Biochemist: What surface does this 66-residue minibinder cover? Its target is the Activator of Hsp90 ATPase homologue 1/2-like C-terminal domain-containing protein from Bacillales.

The target sequence is: MDTRRIVGQTKTVGFQVGIRRTFPISQEKAWEFVASEDGLKLWLGESTKINLQPGQKFCTKMGEGEIRIVKPLQQLRLAWKKEGWDKTSTIQVRIIPKENTKTTISFHQENLSDQNVREEMQQYWERILKQIEEGI

The starting binder is: QKMTNLEIAKIRIKEFAKEKRLKLTPEQEEFIIEMVLIENENEDLSKFSVAELIDIMSDIYNFMIQ

In silico complex, binder last:
């Protein structure tokens, strides 16, 4: 097994980033923060309405994508190519209920082109989670 | 002794498997360890309790097998 790979690089899916944070909110509130119209505008950018149905394509000023999986209250998966990128990434949002009325929100993004793009997206998702925290 | 996040994850994955009575393949262990490291890259895993890390590994395991 090649143990010299850069943190966030995998053999089969390119570079990836992830972040998770647990908030003192319900699963339903966490879903609203990420999947409501305002939530989607927060992390995908302003657009015409994004219809959360598998196969639906969307475009914002930040980039373009396609909804792949919608599991209400649990998971979103979508393809997303940021403006100016040559390569489409995959974004996955997971809502994970925890004990004591807490919920973890996890963002994971795969198929990033290189380490610099990976670091850019790491900082981006940190800012998104901070904005969610501030809205509580 | 100050351990790296990788070293901690390698220890905790064995404890996770034992506690949950799971027989993980090497590929499954590698996937869970990689996800733990990526999702917690800006954290010091030595500050996490064993229970917290096992809980995180359980989340990743359930995602992996769905």
């Amino acid at each position: 097994m090649d143990t010299r790979r850069i943190v966030g690089q995998t053999k089969t899916v390119g570079f990836q980033v992830g972040i998770r944070r647990t908030f003192p909110i319900s699963q339903e509130k966490a879903w609203e923060f990420v999947a409501s119209e305002d939530g989607l505008k927060l992390w995908l950018g302003e657009s015409t309405k994004i219809n959360l149905q598998p196969g639906q394509k969307f475009c914002t000023k930040m980039g373009e994508g396609e909804i792949r999986i919608v599991k209400p209250l649990q998971q979103l998966r979508l393809a997303w190519k940021k403006e100016g990128w040559d390569k489409t990434s995959t974004i996955q949002v997971r809502i994970i209920p925890k004990e004591n009325t807490k919920t973890t929100i996890s963002f994971h993004q795969e198929n990033l082109s290189d380490q610099n793009v990976r670091e850019e997206m790491q900082q981006y998702w940190e800012r998104i989670l901070k904005q969610i925290e501030e809205g509580i | 002794q100050k351990m790296t996040n990788l070293e901690i994850a390698k220890i905790r994955i064995k404890e996770f498997a034992k506690e949950k009575r799971l027989k993980l393949t090497p590929e499954q262990e590698e996937f869970i360890i990689e996800m733990v490291l990526i999702e917690n890259e800006n954290e010091d895993l030595s500050k996490f309790s064993v229970a917290e890390l096992i809980d995180i590994m359980s989340d990743i395991y359930n995602f992996m097998i769905q």

Structural biologist: Mostly a face of beta strands, where the target's Arg20, Arg94 and Lys98 present positive charges to the binder's second and third helices. Every structure and outcome we discuss is a computational prediction, with no laboratory measurement behind it.

Biochemist: The first mutant changes binder Glu34 to Asp and Glu39 to Asp, both in helix 2. What happens?

Structural biologist: Glu34 pairs with target Arg5, while Glu39 forms salt bridges with target Arg20 and Arg94 and a hydrogen bond with Ser106. The mutant ranks worse. It has no reliable placement, perhaps because the shorter aspartates cannot reach those partners.

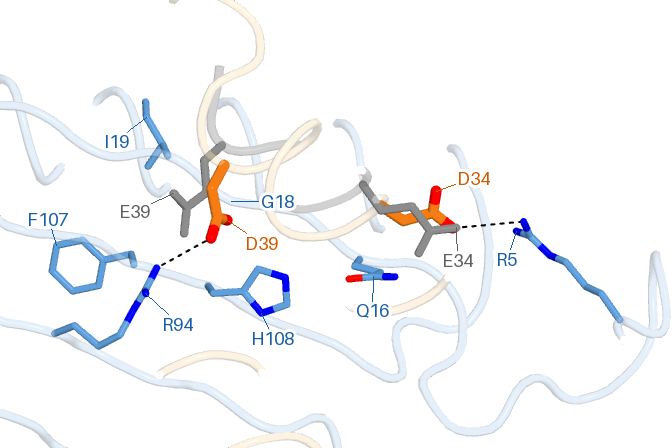
Glu34 to Asp and Glu39 to Asp near target Arg5 and Arg94, with old side chains gray, new ones orange and target residues blue. Throughout, dashed lines are the polar contacts of just the one model drawn; a bond that most other predictions lack is treated as absent in the text.

Biochemist: What about Ile60 to Glu, in helix 3?

Structural biologist: Ile60 only grazes target Arg94. The mutation is expected to enhance affinity. Glu60 forms salt bridges with target Arg20 and Arg94, so complementary charge probably explains the gain. This becomes the baseline, the design on which further mutations are made.

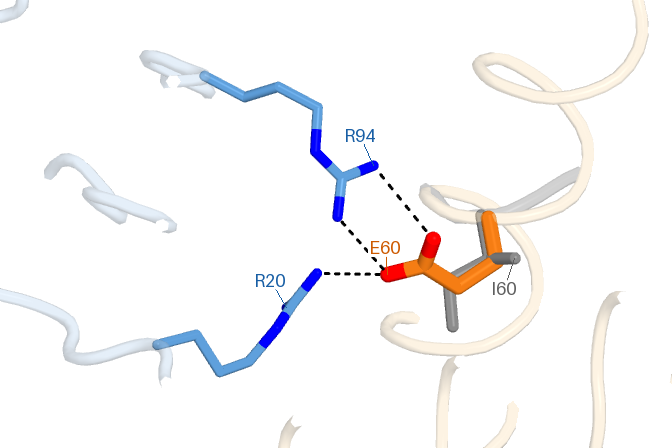
Ile60 to Glu, with target Arg20 and Arg94.

Biochemist: And Met3 to Leu, Glu39 to Asp and Asp55 to Ser together?

Structural biologist: Loop residue Met3 has no lasting contact, Glu39 engages target Gly18, Arg20, Arg94 and Ser106, and Asp55 in helix 3 pairs with target Lys98. The predicted effect is strongly negative. No convincing binding mode emerges, possibly because two sources of salt bridges change at once.

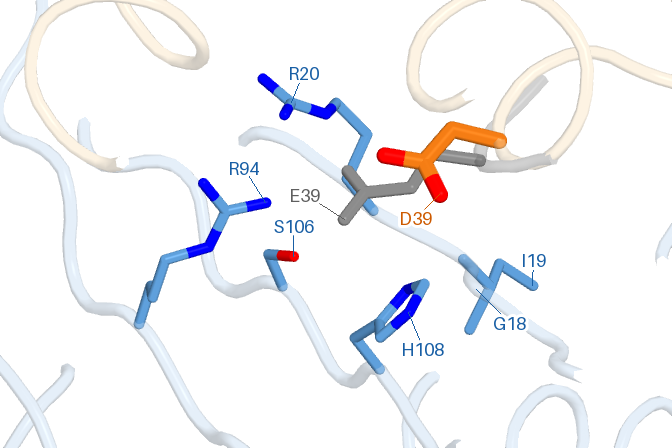
Glu39 to Asp, with target Arg20, Arg94 and Ser106.

Biochemist: How does Ile56 to Asp fare?

Structural biologist: Ile56, in helix 3, rests against target Arg20. This is expected to hurt badly, and the binder's placement becomes uncertain. Even beside an arginine, this position seems to need packing surface more than a short, charged group.

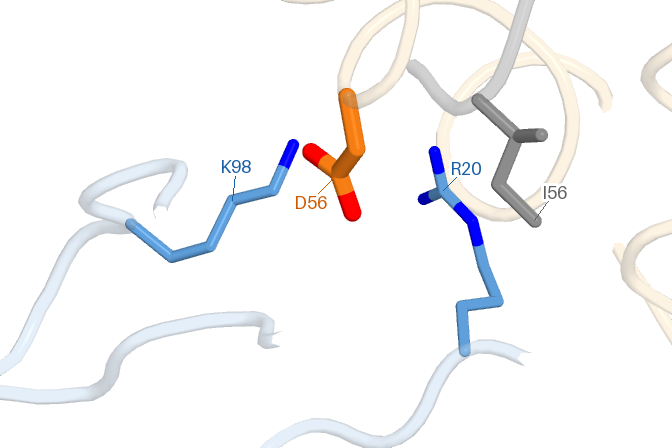
Ile56 to Asp, overlaid on the earlier design's pose, with target Arg20 and Lys98.

Biochemist: What of Glu39 to Gln with Asn42 to Thr?

Structural biologist: Glu39 bridges target Arg20 and Arg94, while loop residue Asn42 brushes target Gln122 and Glu126. The pair is predicted to be beneficial and joins the baseline. Gln39 gives up the salt bridges, keeps contact with target Gly18, Arg20 and Ser106, and adds a hydrogen bond to the Phe107 backbone. Binder Thr42 stays peripheral, and Glu60 loses its bridge to target Arg20. An amide can donate hydrogen bonds where a carboxylate cannot, which may help, though neither mutation is isolated.

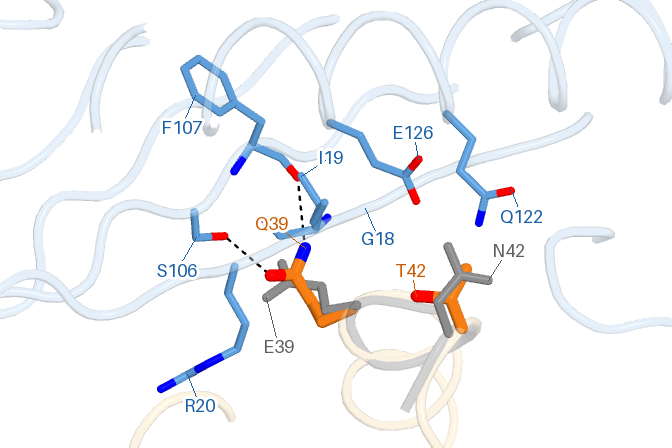
Glu39 to Gln and Asn42 to Thr, with target Ser106, Phe107, Gln122 and Glu126.

Biochemist: Next, Leu6 to Asp, Gln39 to Lys and Asp55 to Glu?

Structural biologist: Leu6 in helix 1 has no stable target partner, Gln39 bonds to target Ser106 and Phe107, and Asp55 pairs with target Lys98. This mutant ranks far worse and cannot be placed reliably. Lysine might be repelled by the target's arginines, but any of the three could contribute.

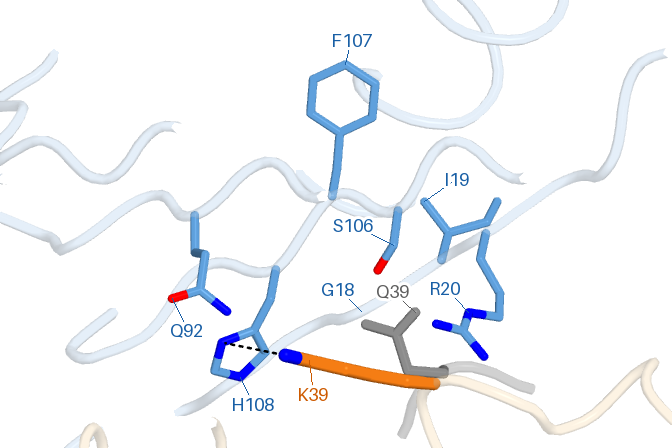
Gln39 to Lys, with target Arg20, Ser106 and Phe107.

Biochemist: And Gln39 to Trp, Thr42 to Arg and Ile56 to Gln?

Structural biologist: Gln39 and Ile56 both lie against target Arg20, and Thr42 skims target Gln122 and Glu126. The combination is expected to reduce affinity sharply. Without a dependable structure, crowding, added positive charge and poorer packing are only candidate explanations.

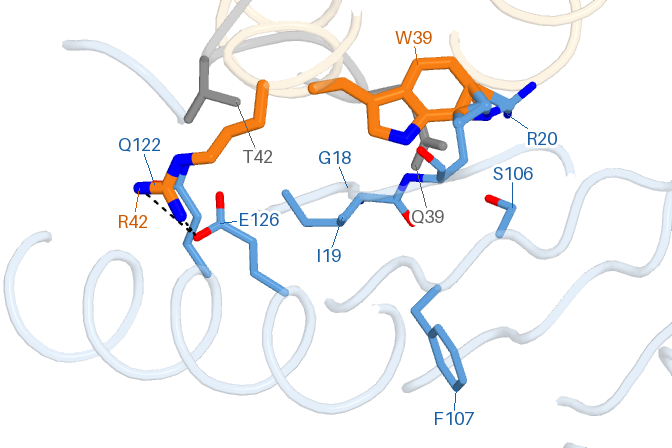
Gln39 to Trp and Thr42 to Arg, with target Arg20, Gln122 and Glu126.

Biochemist: What do Glu41 to Pro and Asp55 to Ser do?

Structural biologist: Loop residue Glu41 forms a salt bridge with target Arg118 and a hydrogen bond with Gln122, while Asp55 pairs with target Lys98. The mutant is predicted to be highly deleterious. Pro41 hardly reaches target Val7 and Gln122, and Ser55 offers Lys98 only a hydrogen bond. Contacts with target Val17 and Phe107 also disappear. Losing both salt bridges is a plausible cause.

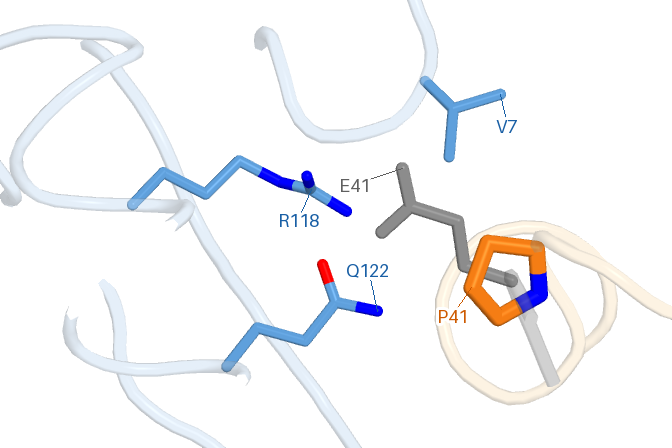
Glu41 to Pro, with target Val7, Arg118 and Gln122.

Biochemist: And Glu41 to Ile alone?

Structural biologist: Glu41 again starts with target Arg118 and Gln122 as partners. The predicted effect is negative. Ile41 leans on Arg118 but cannot pair with its charge, which probably matters. The binder shifts: its Gln39 trades hydrogen bonds with target Ser106 and Phe107 for one with Arg20.

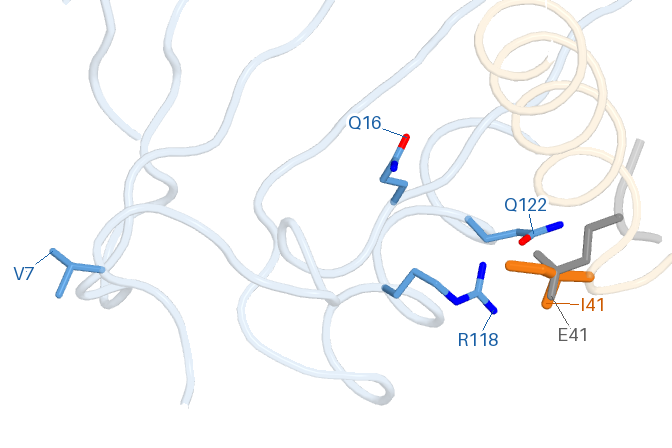
Glu41 to Ile, with target Arg118 and Gln122.

Biochemist: How about Gln39 to Tyr, Ile56 to Tyr and Phe63 to Trp?

Structural biologist: Gln39 and Ile56 contact target Arg20, and Phe63 in helix 3 lies against target Arg94. The set is predicted to be neutral, so the baseline stays. Both tyrosines meet Arg20, Tyr39 hydrogen-bonds to target Arg94 and Ser106, and Trp63 covers target Gln92 and Arg94. Binder Met35 loses contact with target His108, so gains and losses may cancel.

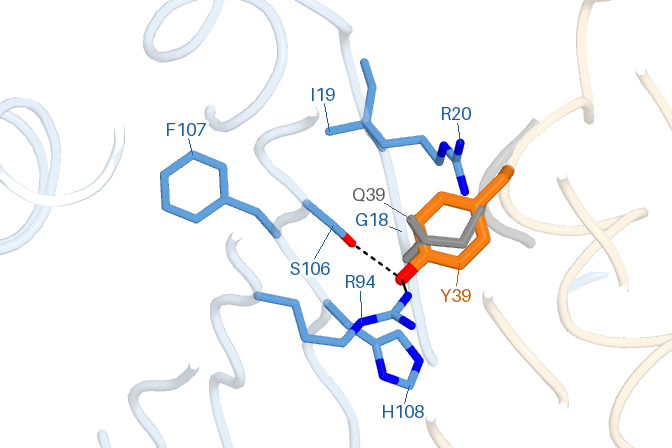
Gln39 to Tyr, with target Arg20, Arg94 and Ser106.

Biochemist: Then Glu30 to Met with Phe63 to Met?

Structural biologist: Glu30 in helix 2 pairs with target Arg5, and Phe63 touches target Arg94. This ranks about the same and is not kept. Met30 has no persistent contact, while Met63 preserves the packing, suggesting that the Arg5 bridge and the aromatic ring are both dispensable.

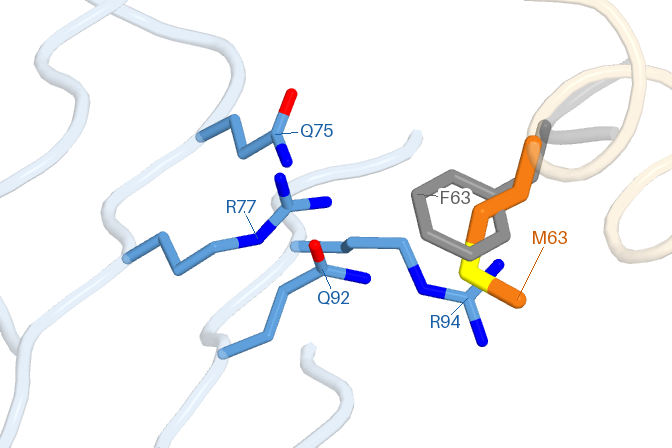
Phe63 to Met, with target Gln92 and Arg94.

Biochemist: And Asn40 to Glu with Phe63 to Ser?

Structural biologist: Asn40 in helix 2 lightly touches target Arg20, and Phe63 sits on target Arg94. The pair is expected to hurt. Glu40 remains marginal and Ser63 still meets Arg94. New contacts form elsewhere, but hydrogen bonds to target Gln75, Ser106 and Phe107 vanish. Serine may be too small, although its effect is not separable from Glu40's.

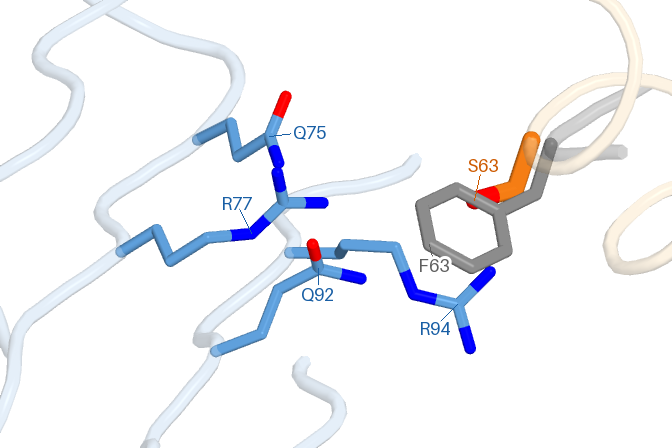
Phe63 to Ser, with target Gln75 and Arg94.

Biochemist: What happens with Glu41 to Trp?

Structural biologist: That glutamate holds target Arg118 and Gln122. The mutation is expected to reduce affinity greatly. Trp41 spreads over both and target Val7, yet the salt bridge is gone, as are binder Gln39's bonds to target Ser106 and Phe107. Extra packing apparently cannot replace the charge.

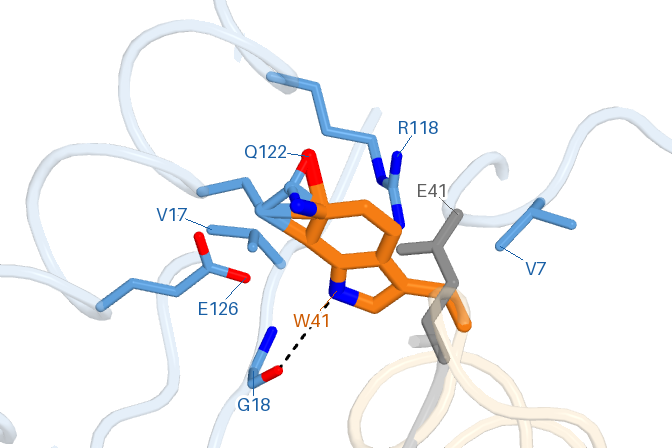
Glu41 to Trp, with target Val7, Arg118 and Gln122.

Biochemist: And Met64 to Tyr?

Structural biologist: Met64, in helix 3, makes no consistent target contact. The mutant ranks better and becomes the baseline. Tyr64 makes none either, so the contacts do not explain the gain.

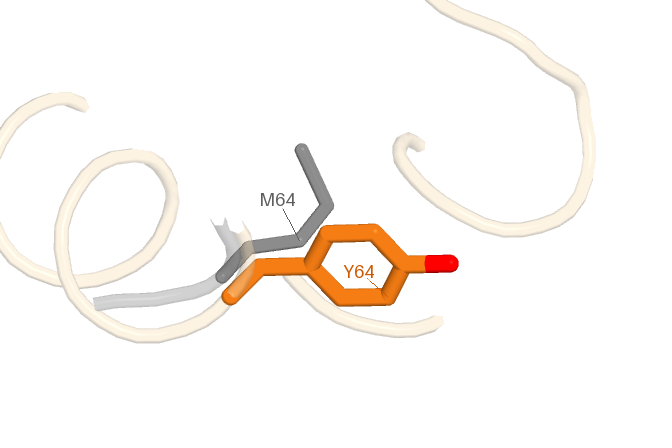
Met64 to Tyr, with no target residue close enough to draw.

Biochemist: What about Met35 to Leu with Gln39 to Glu?

Structural biologist: Met35 in helix 2 rests on target His108, and Gln39 bonds to target Ser106 and Phe107. This is predicted to be deleterious. The binder shifts, Leu35 scarcely reaches His108, and Glu39 gains a bridge to target Arg94 but loses the Phe107 bond. Either loss could be responsible.

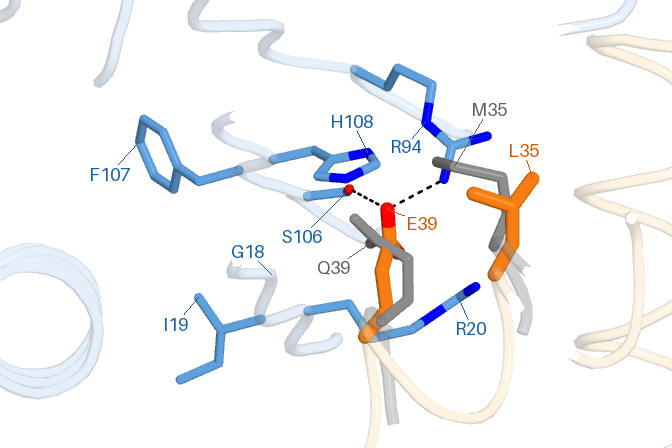
Met35 to Leu and Gln39 to Glu, with target Arg94, Phe107 and His108.

Biochemist: How does Ile38 to Trp turn out?

Structural biologist: Ile38, in helix 2, lies along the target strand at Gln16, Val17 and Gly18. The predicted effect is severely negative. No trustworthy arrangement remains, probably because tryptophan is too bulky for this close fit.

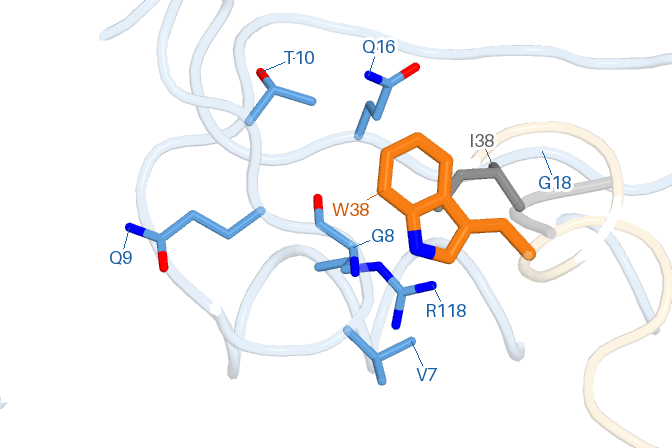
Ile38 to Trp, with target Gln16 and Gly18.

Biochemist: And Glu34 to Met, Asn40 to Thr and Phe48 to Met?

Structural biologist: In this baseline, Glu34 hydrogen-bonds to target Gln16, Asn40 grazes target Arg20, and loop residue Phe48 has no regular target partner. The trio is expected to help and is carried forward. Met34 just brushes Gln16, while Thr40 and Met48 make no sustained contact. Target Gln75 gains packing from binder Phe63 and loses a hydrogen bond from binder Gln66. These contacts offer no clear explanation.

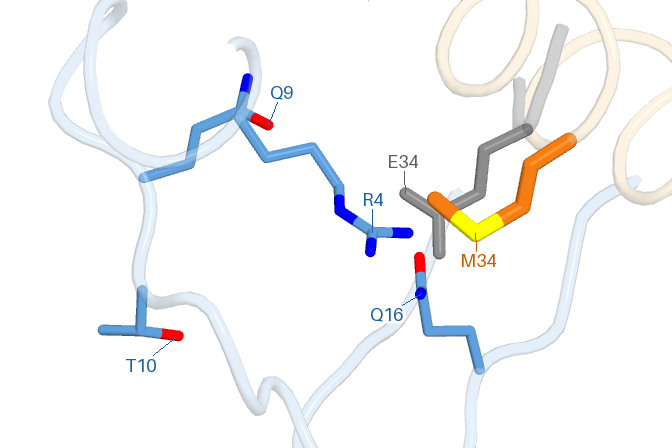
Glu34 to Met, with target Gln9 and Gln16.

Biochemist: What of Gln39 to Glu with Ile56 to Leu?

Structural biologist: Both original residues touch target Arg20, and Gln39 bonds to target Ser106 and Phe107. The mutant ranks much worse. Leu56 still meets Arg20, and Glu39 bridges target Arg20 and Arg94 but lacks the Phe107 bond. That bond may be worth more than the added charge pairs, or leucine's different branching may fit poorly.

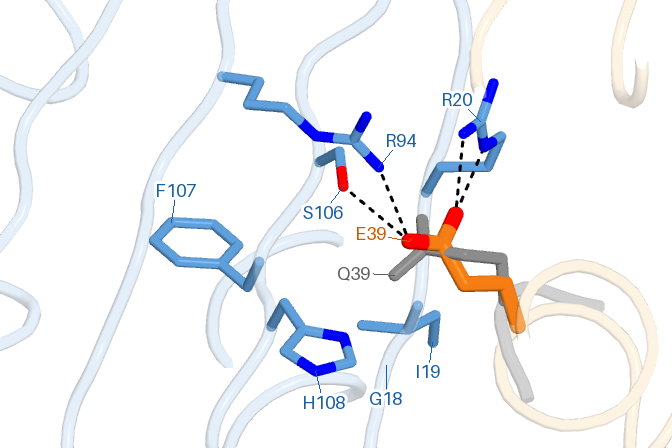
Gln39 to Glu, with target Arg20, Arg94 and Phe107.

Biochemist: Which design is best overall?

Structural biologist: The one combining Glu34 to Met, Glu39 to Gln, Asn40 to Thr, Asn42 to Thr, Phe48 to Met, Ile60 to Glu and Met64 to Tyr. It ranks far better than the start, and its interface is confidently predicted.

Its sequence is: QKMTNLEIAKIRIKEFAKEKRLKLTPEQEEFIIMMVLIQTETEDLSKMSVAELIDIMSDEYNFYIQ

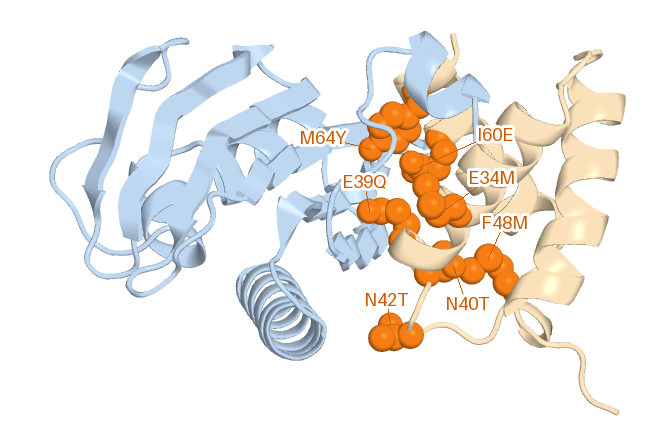
The final complex, with the target pale blue, the binder pale orange and side chains that differ from the start as orange spheres.

Biochemist: So what does this target want from a binder?

Structural biologist: The predictions favor carefully placed acids: binder Glu41 against target Arg118, and Glu60 against target Arg94. Binder Asp55 and Asp59 also pair with target Lys98, though neither is changed alone. At binder position 39 they favor glutamine, bonding to target Ser106 and the Phe107 backbone, with tyrosine tolerated in one combination.

Around these, they favor nonpolar packing: Ile38 on target Gln16 and Val17, Met35 on target His108, Ile56 on target Arg20, and a sizable side chain at 63 on target Arg94. They argue most directly against tryptophan at binder position 38, hydrophobic replacements at 41 and aspartate at 56. Aspartate, lysine, tryptophan or a return to glutamate at 39 also look unfavorable, though each comes with other mutations.